# Antibody variants against a Bacillales hemerythrin-like domain-containing protein

Target, a hemerythrin-like domain-containing protein from Bacillales: MSGPSLRKLEAHRSIHHGAFVEAKRLTELLETLYTDGRYEHAAEVADALAEHWEKRIIAHAEAEEEGFYREKAEERKELSETIAQLKRDHDMMRTLIAEIRQRLSEQIDREVLTRFHALLHINRIHSADEEALLF

Starting antibody Fv, numbered sequentially along each chain: VH: QVQLQESGPGLVKPSQTLSLTCSFSGFSLSSSFNSVGWIRQPSGKGLEWLAHIYHRGTAEYNPSLKSRLTISKDTSKNQVSLKITSVTAADTAVYFCAHGRVRELYPPYWGQGTLVTVSS VL: DIQMTQSTSSLSASVGDRVTITCRASQSIGNLLNWYQQKPGKAVKLLIYYASNLASGVPSRFSGSGSGTDYTLTISSLQQEDFATYFCQQSDPDTSTFGQGTKLEIK

Predicted complex (target, then binder):
């Protein structure tokens, strides 16, 4: 029989899954365009993907830091190190997005795509750890 | 709600330049997710894609018409323009603009269309 | 260029009939295929995207299927408001091309 904590976890997973699937699809499109030498179109997709990371994934992470993480650290002091590590994941994602934006202000290159792939992997690992360790 | 409306001259003489404007609301090209395209339909014929333009100003054109087409945008006015040079009777058609999205690669919203007739 | 062929230009059917409209691509298009409905005096309406996904607000009697080069739009029970012209479109990121259309006329 499901309870409130299971439903909170399921809602959290749904948000993570939807955002990740969208990011993955755009990264695959970007890779196809870049590999085919369609750099102007690739830059358009890269802008959309960067905006997706900024507005849907990073904003979610910031809301977690302002509320959910604070509440968990207060409830269970032994989670303080875990929460610090989860916050570190968010810092890495913010850094990669900033580097992407800087490079996109000039031109798209393989280093932009490499950073988008890294964001996918960091986000997948982070979401799995968050869901397993804080619930 | 997304709305698009085409405006154009109605009648254009052969060899002149046809200028069309798409005015839209409910979305903006300041968002990198959005694009606007142009499609035309000659009388009794099918639909023919002409061009589309993205947030950064990247334009893509139907290769068979590329030398005569120019698409441009004015993001602050929510407008996209299409010019077709050296028109002939073959350019007589209903012209549509449509909202596209980068991630979906299809235009879910279309304008009502505007008829342009090329005649002496 | 990827050419889209709708081999039937006109089709007659009665209300209640099951109707199938076909579209063939000159090469595989990876399910990047959309279906549109066009009625005189009305905006073109998206029905199906990515070969089989029903667009928002579209009645469930419409469905899409197919893969590779061969795609099908099905109307399971034709209604009076369904008489229209139907176009397929491939949406390759490079260029977009349409089929020539199939006009569905009600007997």
């Amino acid at each position: 029989m499901s309870g409130p904590s299971l439903r909170k976890l399921e809602a959290h997973r749904s948000i993570h899954h939807g955002a990740f699937v969208e990011a993955k699809r755009l990264t695959e499109l970007l890779e196809t365009l870049y590999t085919d030498g369609r750099y102007e179109h690739a830059a358009e997709v890269a802008d959309a993907l960067a905006e997706h990371w900024e507005k849907r994934i990073i904003a979610h992470a910031e809301a977690e830091e302002e509320g959910f993480y604070r509440e968990k650290a207060e409830e269970r002091k032994e989670l303080s190190e875990t929460i610090a590590q989860l916050k570190r994941d968010h810092d890495m994602m913010r850094t990669l997005i900033a580097e992407i934006r800087q490079r996109l202000s000039e031109q798209i290159d393989r280093e932009v795509l490499t950073r988008f792939h890294a964001l996918l992997h960091i986000n997948r690992i982070h979401s799995a750890d968050e869901e397993a360790l804080l619930f | 709600q997304v709305q698009l409306q085409e405006s154009g001259p109605g009648l254009v003489k052969p060899s002149q330049t046809l200028s069309l404007t798409c005015s839209f609301s409910g979305f903006s090209l300041s968002s990198s997710f959005n694009s606007v395209g142009w499609i035309r339909q000659p009388s009794g014929k099918g639909l023919e894609w002409l061009a589309h333009i993205y947030h950064r100003g990247t334009a893509e054109y139907n290769p068979s018409l590329k030398s005569r087409l120019t698409i441009s945008k004015d993001t602050s006015k929510n407008q996209v323009s299409l010019k077709i040079t050296s028109v002939t009777a073959a350019d007589t058609a209903v012209y549509f603009c449509a909202h596209g999205r980068v991630r979906e690669l299809y235009p879910p919203y279309w304008g009502q269309g505007t008829l342009v007739t090329v005649s002496s | 260029d990827i050419q889209m062929t709708q081999s039937t230009s006109s089709l007659s059917a009665s209300v209640g009939d099951r109707v199938t409209i076909t579209c063939r691509a000159s090469q595989s298009i990876g399910n990047l295929l959309n279906w549109y409905q066009q009625k005189p005096g009305k905006a073109v309406k998206l029905l199906i995207y990515y070969a089989s996904n029903l667009a928002s607000g579209v009645p469930s009697r419409f469905s899409g299927s197919g893969s590779g080069t061969d795609y099908t739009l099905t109307i399971s029970s034709l209604q009076q408001e369904d008489f229209a012209t139907y176009f397929c479109q491939q949406s390759d990121p490079d260029t977009s091309t349409f089929g020539q259309g199939t006009k569905l006329e009600i007997k």

All structures and binding outcomes here were computed, and none was tested by experiment.

## Trial 1. Heavy 58, light 92 and 93

Heavy p.Thr58Asn with light p.Asp92Tyr and p.Pro93Leu gave a predicted looser binder than the starting design, which remained the incumbent, the best design so far.

Heavy Thr58, in CDR-H2, had rested against target Glu40 and Glu44, hydrogen bonding to the backbone of the first and to the second. The two CDR-L3 residues had only grazed the target, Asp92 at Arg38 and Pro93 at Leu33, Arg38 and His41. The variant could not be placed reliably, so its contacts were unknown. Thr58 had the most to lose, although this trial did not isolate it.

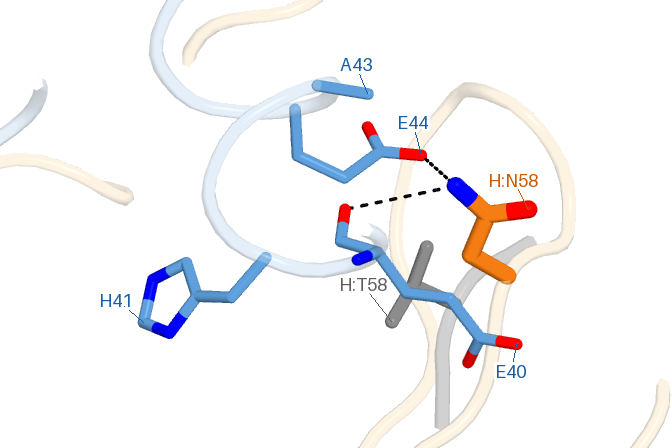
Heavy p.Thr58Asn is shown with the old side chain in gray, the new one in orange, and target Glu40, His41, Ala43 and Glu44 in blue. Here and below, any dashes link polar atoms that lie close in one sampled model; the text follows the consensus of the predictions, so the two can differ.

## Trial 2. Heavy 60

Versus the incumbent, the heavy p.Glu60Tyr variant was predicted to bind worse, and it was set aside.

Glu60 of CDR-H2 had formed a salt bridge with target Arg38 and a hydrogen bond with target His41. Tyrosine can hydrogen bond but lacks the negative charge, so losing the bridge plausibly mattered in this background. No dependable model of the complex was available to confirm that.

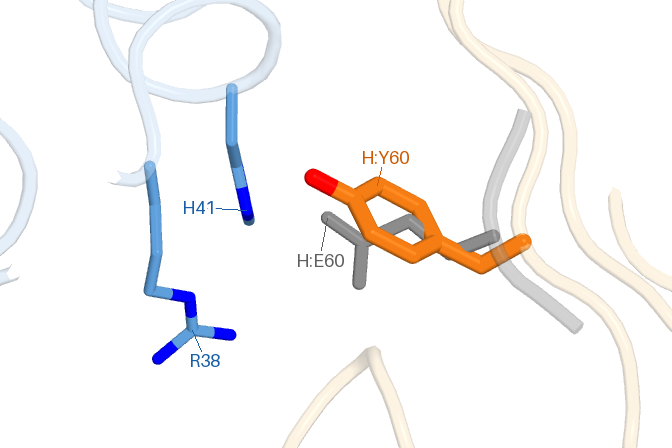
Heavy p.Glu60Tyr is shown beside target Arg38 and His41.

## Trial 3. Heavy 32 and 103, light 93

After heavy p.Ser32Gly and p.Arg103Thr with light p.Pro93Leu, the binder was expected to lose affinity relative to the incumbent, which stayed.

Ser32 of CDR-H1 had hydrogen bonded to target Glu51 and the backbone of Asp47 and Ala48. Arg103 of CDR-H3 had paired with target Glu22 and touched Leu26, while lying near the positive Arg25. Both heavy replacements shortened contacting side chains, but the variant's position was uncertain, and the loss could not be assigned among the three changes.

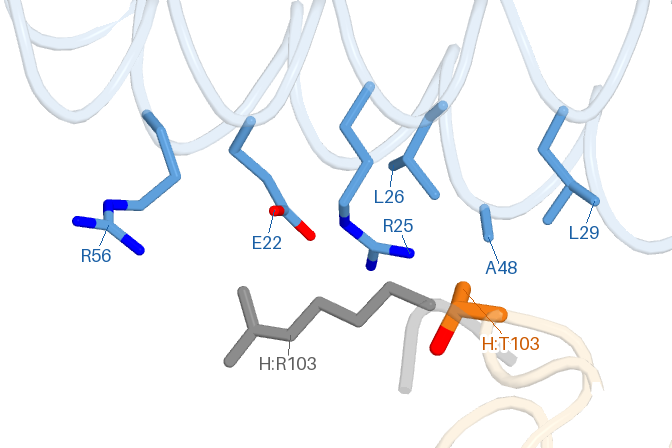
Heavy p.Arg103Thr is shown with target Glu22, Arg25, Leu26 and their neighbors.

## Trial 4. Light 93

With light p.Pro93Trp, the modelled interaction with the target benefited, and this variant became the incumbent.

Where proline had made only glancing contact, tryptophan lay against target Leu29, Leu33, His41, Glu44 and Val45. Its broad indole ring probably helped by covering this largely nonpolar helical surface. The gain came even though heavy Ser32 lost its hydrogen bonds to the target backbone and heavy Tyr54 stopped packing against target His41, which heavy Glu60 now leaned on.

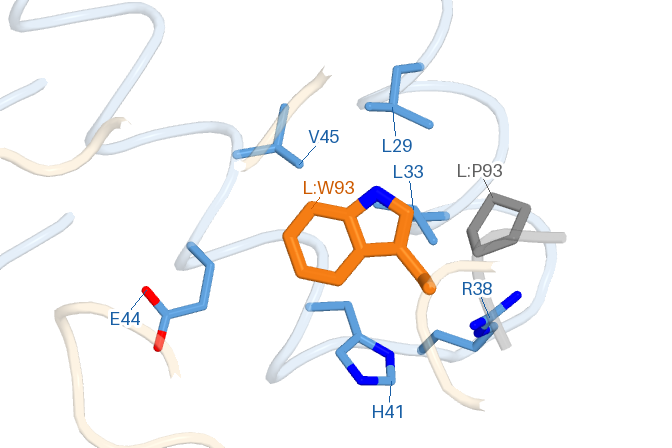
Light p.Pro93Trp is shown among target Leu29, Leu33, Arg38, His41, Glu44 and Val45.

## Trial 5. Heavy 55, 102 and 103

Heavy p.His55Arg, p.Val102Leu and p.Arg103Thr were predicted to make a far looser binder than the incumbent, and were dropped.

Heavy His55 had touched target Asp47 and bonded through its backbone to Glu44, while heavy Val102 had sat against target Val45. Longer side chains may have fitted these sites poorly, and threonine could not reproduce the salt bridge from heavy Arg103 to target Glu22. Without a trustworthy structure, these remained possibilities.

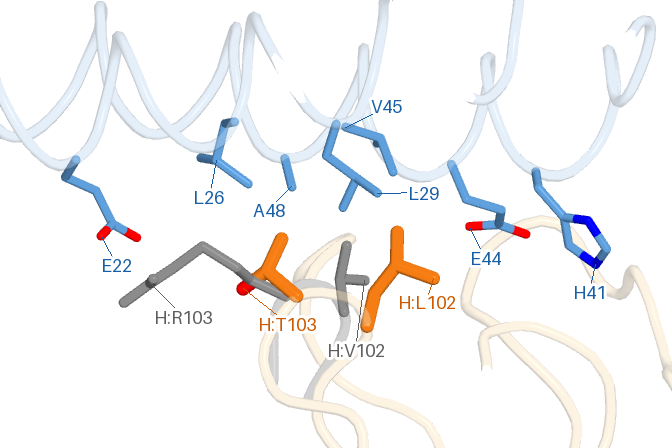
Heavy p.Arg103Thr and p.Val102Leu are overlaid on the incumbent's pose near target Glu22, Leu26, Glu44 and Val45.

## Trial 6. Heavy 32, 56 and 102

Against the incumbent, the variant with heavy p.Ser32Phe, p.Arg56Ile and p.Val102Tyr was computed to bind far worse, and it was discarded.

Heavy Arg56 had stretched along target Ala43, Glu44 and Asp47, forming a salt bridge with Asp47 and a hydrogen bond to the Leu104 backbone. An isoleucine side chain can make neither polar interaction. Aromatic rings at heavy 32 and 102 might also have crowded the target helix, but no clear binding arrangement emerged to separate these effects.

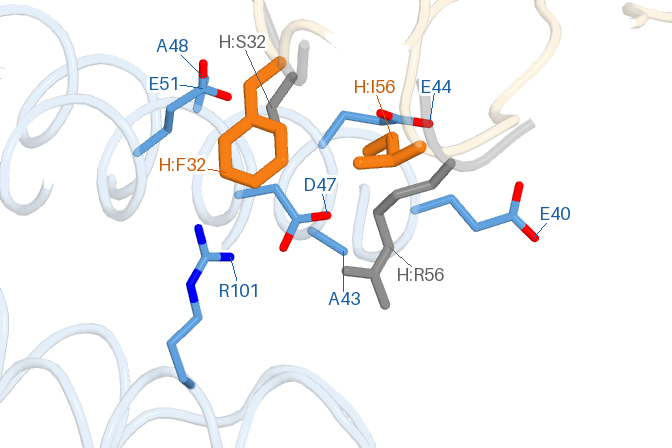
Heavy p.Ser32Phe and p.Arg56Ile are overlaid on the incumbent's pose near target Ala43, Glu44, Asp47, Ala48 and Glu51.

## Trial 7. Heavy 55 and 60, light 93

After heavy p.His55Lys and p.Glu60Tyr with light p.Trp93Leu, predicted affinity fell, and the incumbent held.

Heavy His55 had contacted target Glu44 and Asp47, and heavy Glu60 had contacted target His41. The new contacts could not be resolved. Leucine probably covered less of the patch around target Leu29 and Leu33 than tryptophan had, but the result gave no separate verdict on any replacement.

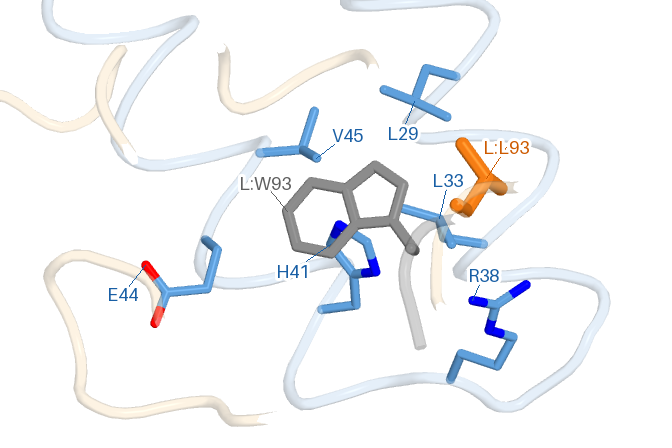
Light p.Trp93Leu is shown with target Leu29, Leu33, Arg38, His41, Glu44 and Val45.

## Trial 8. Heavy 32, 60 and 103

With heavy p.Ser32Gly, p.Glu60Tyr and p.Arg103Asp, the predicted interaction benefited greatly, and all three entered the incumbent.

Heavy Asp103 formed a salt bridge with target Arg25, whose charge the old arginine had shared, and kept contact with Leu26. It now lay near the like charge of target Glu22, but heavy Arg101 gained a bridge to that residue. CDR-H3 thus offered a partner to each charge, a plausible source of the gain.

Heavy Gly32 kept the backbone hydrogen bond to target Glu51, and heavy Tyr60 both bonded to and rested on target His41. Heavy Phe33 and Tyr54 gained packing with target Leu26 and His41, respectively, while light Trp93 lost touch with target Val45. Gly32 and Tyr60 had both appeared in losing variants, so context seemed to matter, though no single replacement could take the credit.

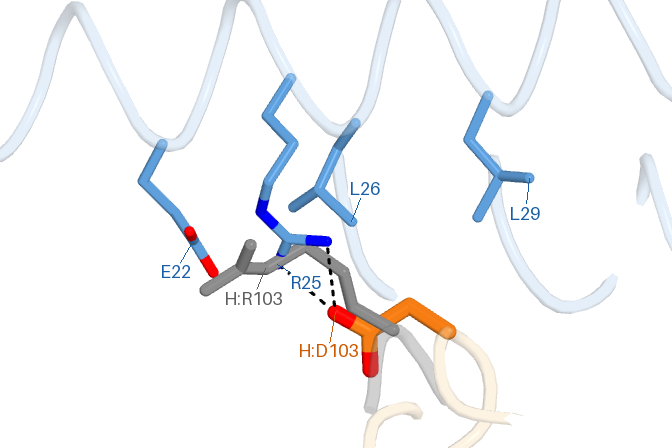
Heavy p.Arg103Asp is shown with target Glu22, Arg25, Leu26 and Leu29.

## Trial 9. Heavy 57, light 30

Heavy p.Gly57Asp with light p.Gly30Ser was expected to make the binder much looser than the incumbent, and neither was kept.

The backbone of heavy Gly57 had hydrogen bonded to target Glu44, whereas light Gly30 had no lasting target contact. Aspartate would have added bulk and negative charge beside an acidic residue and restricted the loop's backbone. That made it the likelier cause, although the variant's geometry was undetermined.

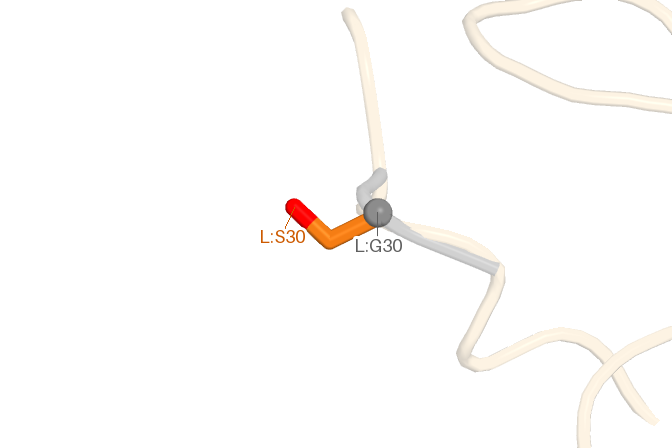
Light p.Gly30Ser is overlaid on the incumbent's pose, with no target residue near enough to draw.

## Trial 10. Heavy 58

Versus the incumbent, heavy p.Thr58Asn alone bound far worse in the prediction, and it was rejected.

Asparagine still touched and hydrogen bonded to target Glu44, but threonine's backbone bond to that residue and its packing against Glu40 were gone. The binder shifted, and heavy Ser31, Gly32 and Phe33 lost contacts with target Glu51. New contacts, including one from heavy His55 to Glu51, did not compensate. The branched threonine probably helped hold CDR-H2 in register with the helix.

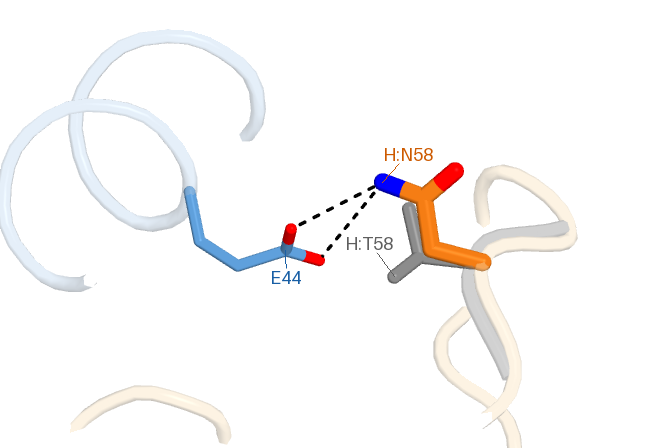
Heavy p.Thr58Asn is shown at target Glu44, with the old binder laid onto the new pose.

## Trial 11. Heavy 55 and 103, light 93

After heavy p.His55Arg and p.Asp103Thr with light p.Trp93Pro, the binder showed a large computed loss of affinity, leaving the incumbent in place.

Heavy His55 had hydrogen bonded to target Asp47, and what arginine did there was unknown because the complex could not be modelled with confidence. The other replacements removed the charge paired with target Arg25 and the ring covering target Leu29, Leu33, Arg38 and His41. Giving up both plausibly contributed to the size of the loss.

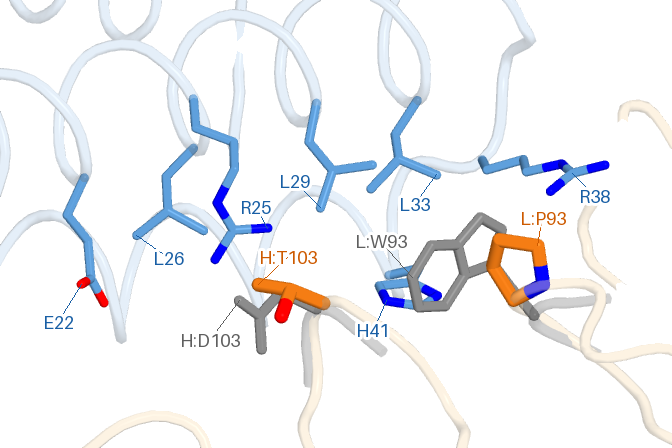
Light p.Trp93Pro and heavy p.Asp103Thr are shown with target Glu22, Arg25, Leu26, Leu29, Leu33, Arg38 and His41.

## Trial 12. Heavy 34 and 55

With heavy p.Asn34Thr and p.His55Lys, the modelled interaction benefited, and both were carried into the incumbent.

Heavy Lys55 kept the backbone bond to target Glu44 and formed a salt bridge with Asp47, despite the nearby positive charge of target Arg101. Lysine is more reliably charged than histidine, which probably suited this acidic stretch. Elsewhere, heavy Thr58 and Tyr60 gained hydrogen bonds to the target's Glu40 backbone and Arg38, respectively, and light Asp92 lost a bridge to Arg38. Heavy position 34 made no consistent target contact before or after, but an indirect contribution could not be excluded.

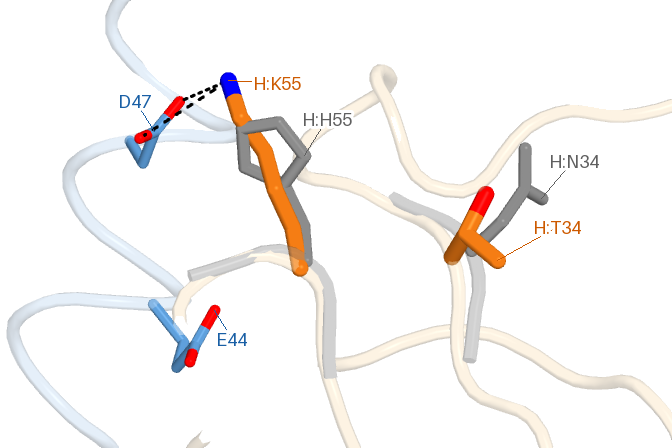
Heavy p.His55Lys and p.Asn34Thr are shown with target Glu44 and Asp47.

## Trial 13. Heavy 32 and 103

Heavy p.Gly32Lys and p.Asp103Trp were predicted to give a much looser binder than the incumbent, and were not retained.

Heavy Gly32 had bonded to target Glu51 through its backbone, and lysine may have been too large there despite its complementary charge. Tryptophan at heavy 103 added bulk and could not form the bridge to target Arg25. No reliable placement showed which mattered more.

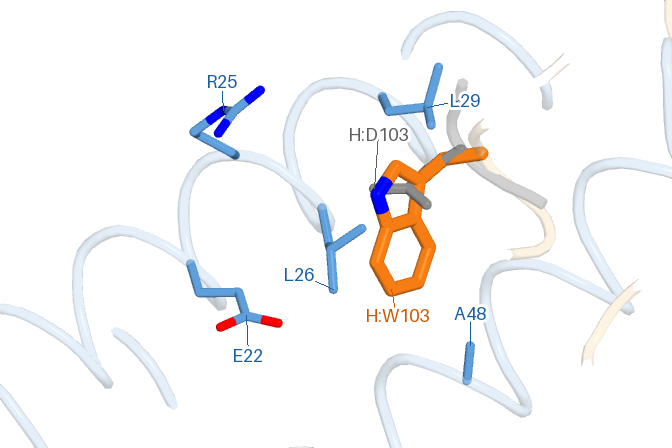
Heavy p.Asp103Trp is shown with target Glu22, Arg25, Leu26, Leu29 and Ala48.

## Trial 14. Heavy 31, 54 and 56

The variant with heavy p.Ser31Arg, p.Tyr54Leu and p.Arg56Val was expected to bind far worse than the incumbent, which stood.

Heavy Ser31 had hydrogen bonded to target Glu51, and heavy Tyr54 had lain against target His41 and Glu44. The new contacts were uncertain, but valine could not replace the bridge from heavy Arg56 to target Asp47. As in trial 6, removing this arginine accompanied a large loss, again alongside other changes.

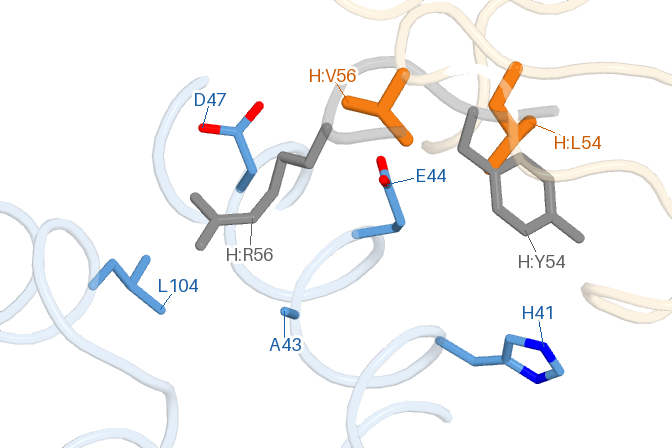
Heavy p.Arg56Val and p.Tyr54Leu are shown with target His41, Ala43, Glu44, Asp47 and Leu104.

## The best design and what the predictions favored

The variant from trial 12 ranked highest, with far better predicted binding than the start. It carried heavy p.Ser32Gly, p.Asn34Thr, p.His55Lys, p.Glu60Tyr and p.Arg103Asp, plus light p.Pro93Trp.

Its sequence: VH: QVQLQESGPGLVKPSQTLSLTCSFSGFSLSSGFTSVGWIRQPSGKGLEWLAHIYKRGTAYYNPSLKSRLTISKDTSKNQVSLKITSVTAADTAVYFCAHGRVDELYPPYWGQGTLVTVSS VL: DIQMTQSTSSLSASVGDRVTITCRASQSIGNLLNWYQQKPGKAVKLLIYYASNLASGVPSRFSGSGSGTDYTLTISSLQQEDFATYFCQQSDWDTSTFGQGTKLEIK

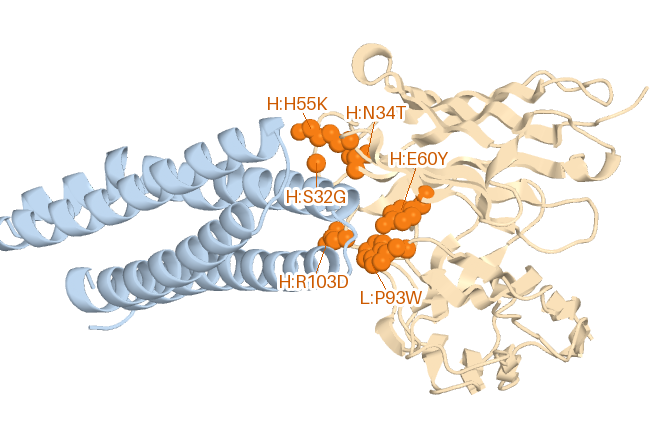
The final complex is shown with the target in pale blue, the binder in pale orange, and side chains that differ from the start as orange spheres.

The predictions favored a CDR-H2 matched to the target's acidic helix. Heavy Lys55 and Arg56 supplied positive charge at target Asp47, while the backbone of heavy 55 to 58 held Glu44, with glycine preferred at 57 and threonine at 58. Aromatic heavy Tyr54 and Tyr60 met target His41, and a large ring at light 93 covered the patch around target Leu33, beside the bridge from light Asp94 to target Arg38. In CDR-H3, the favored pattern paired Arg101 with target Glu22 and Asp103 with target Arg25, with compact Val102 between them. Small residues at heavy 31 and 32 bonded to target Glu51.

The predictions disfavored asparagine at heavy 58 and proline at light 93, both judged from single replacements. Less certainly, since these came in combinations, they argued against bulk at heavy 32 or 102, arginine at heavy 55, an aliphatic residue at heavy 56, an acid at heavy 57 and an uncharged residue at heavy 103.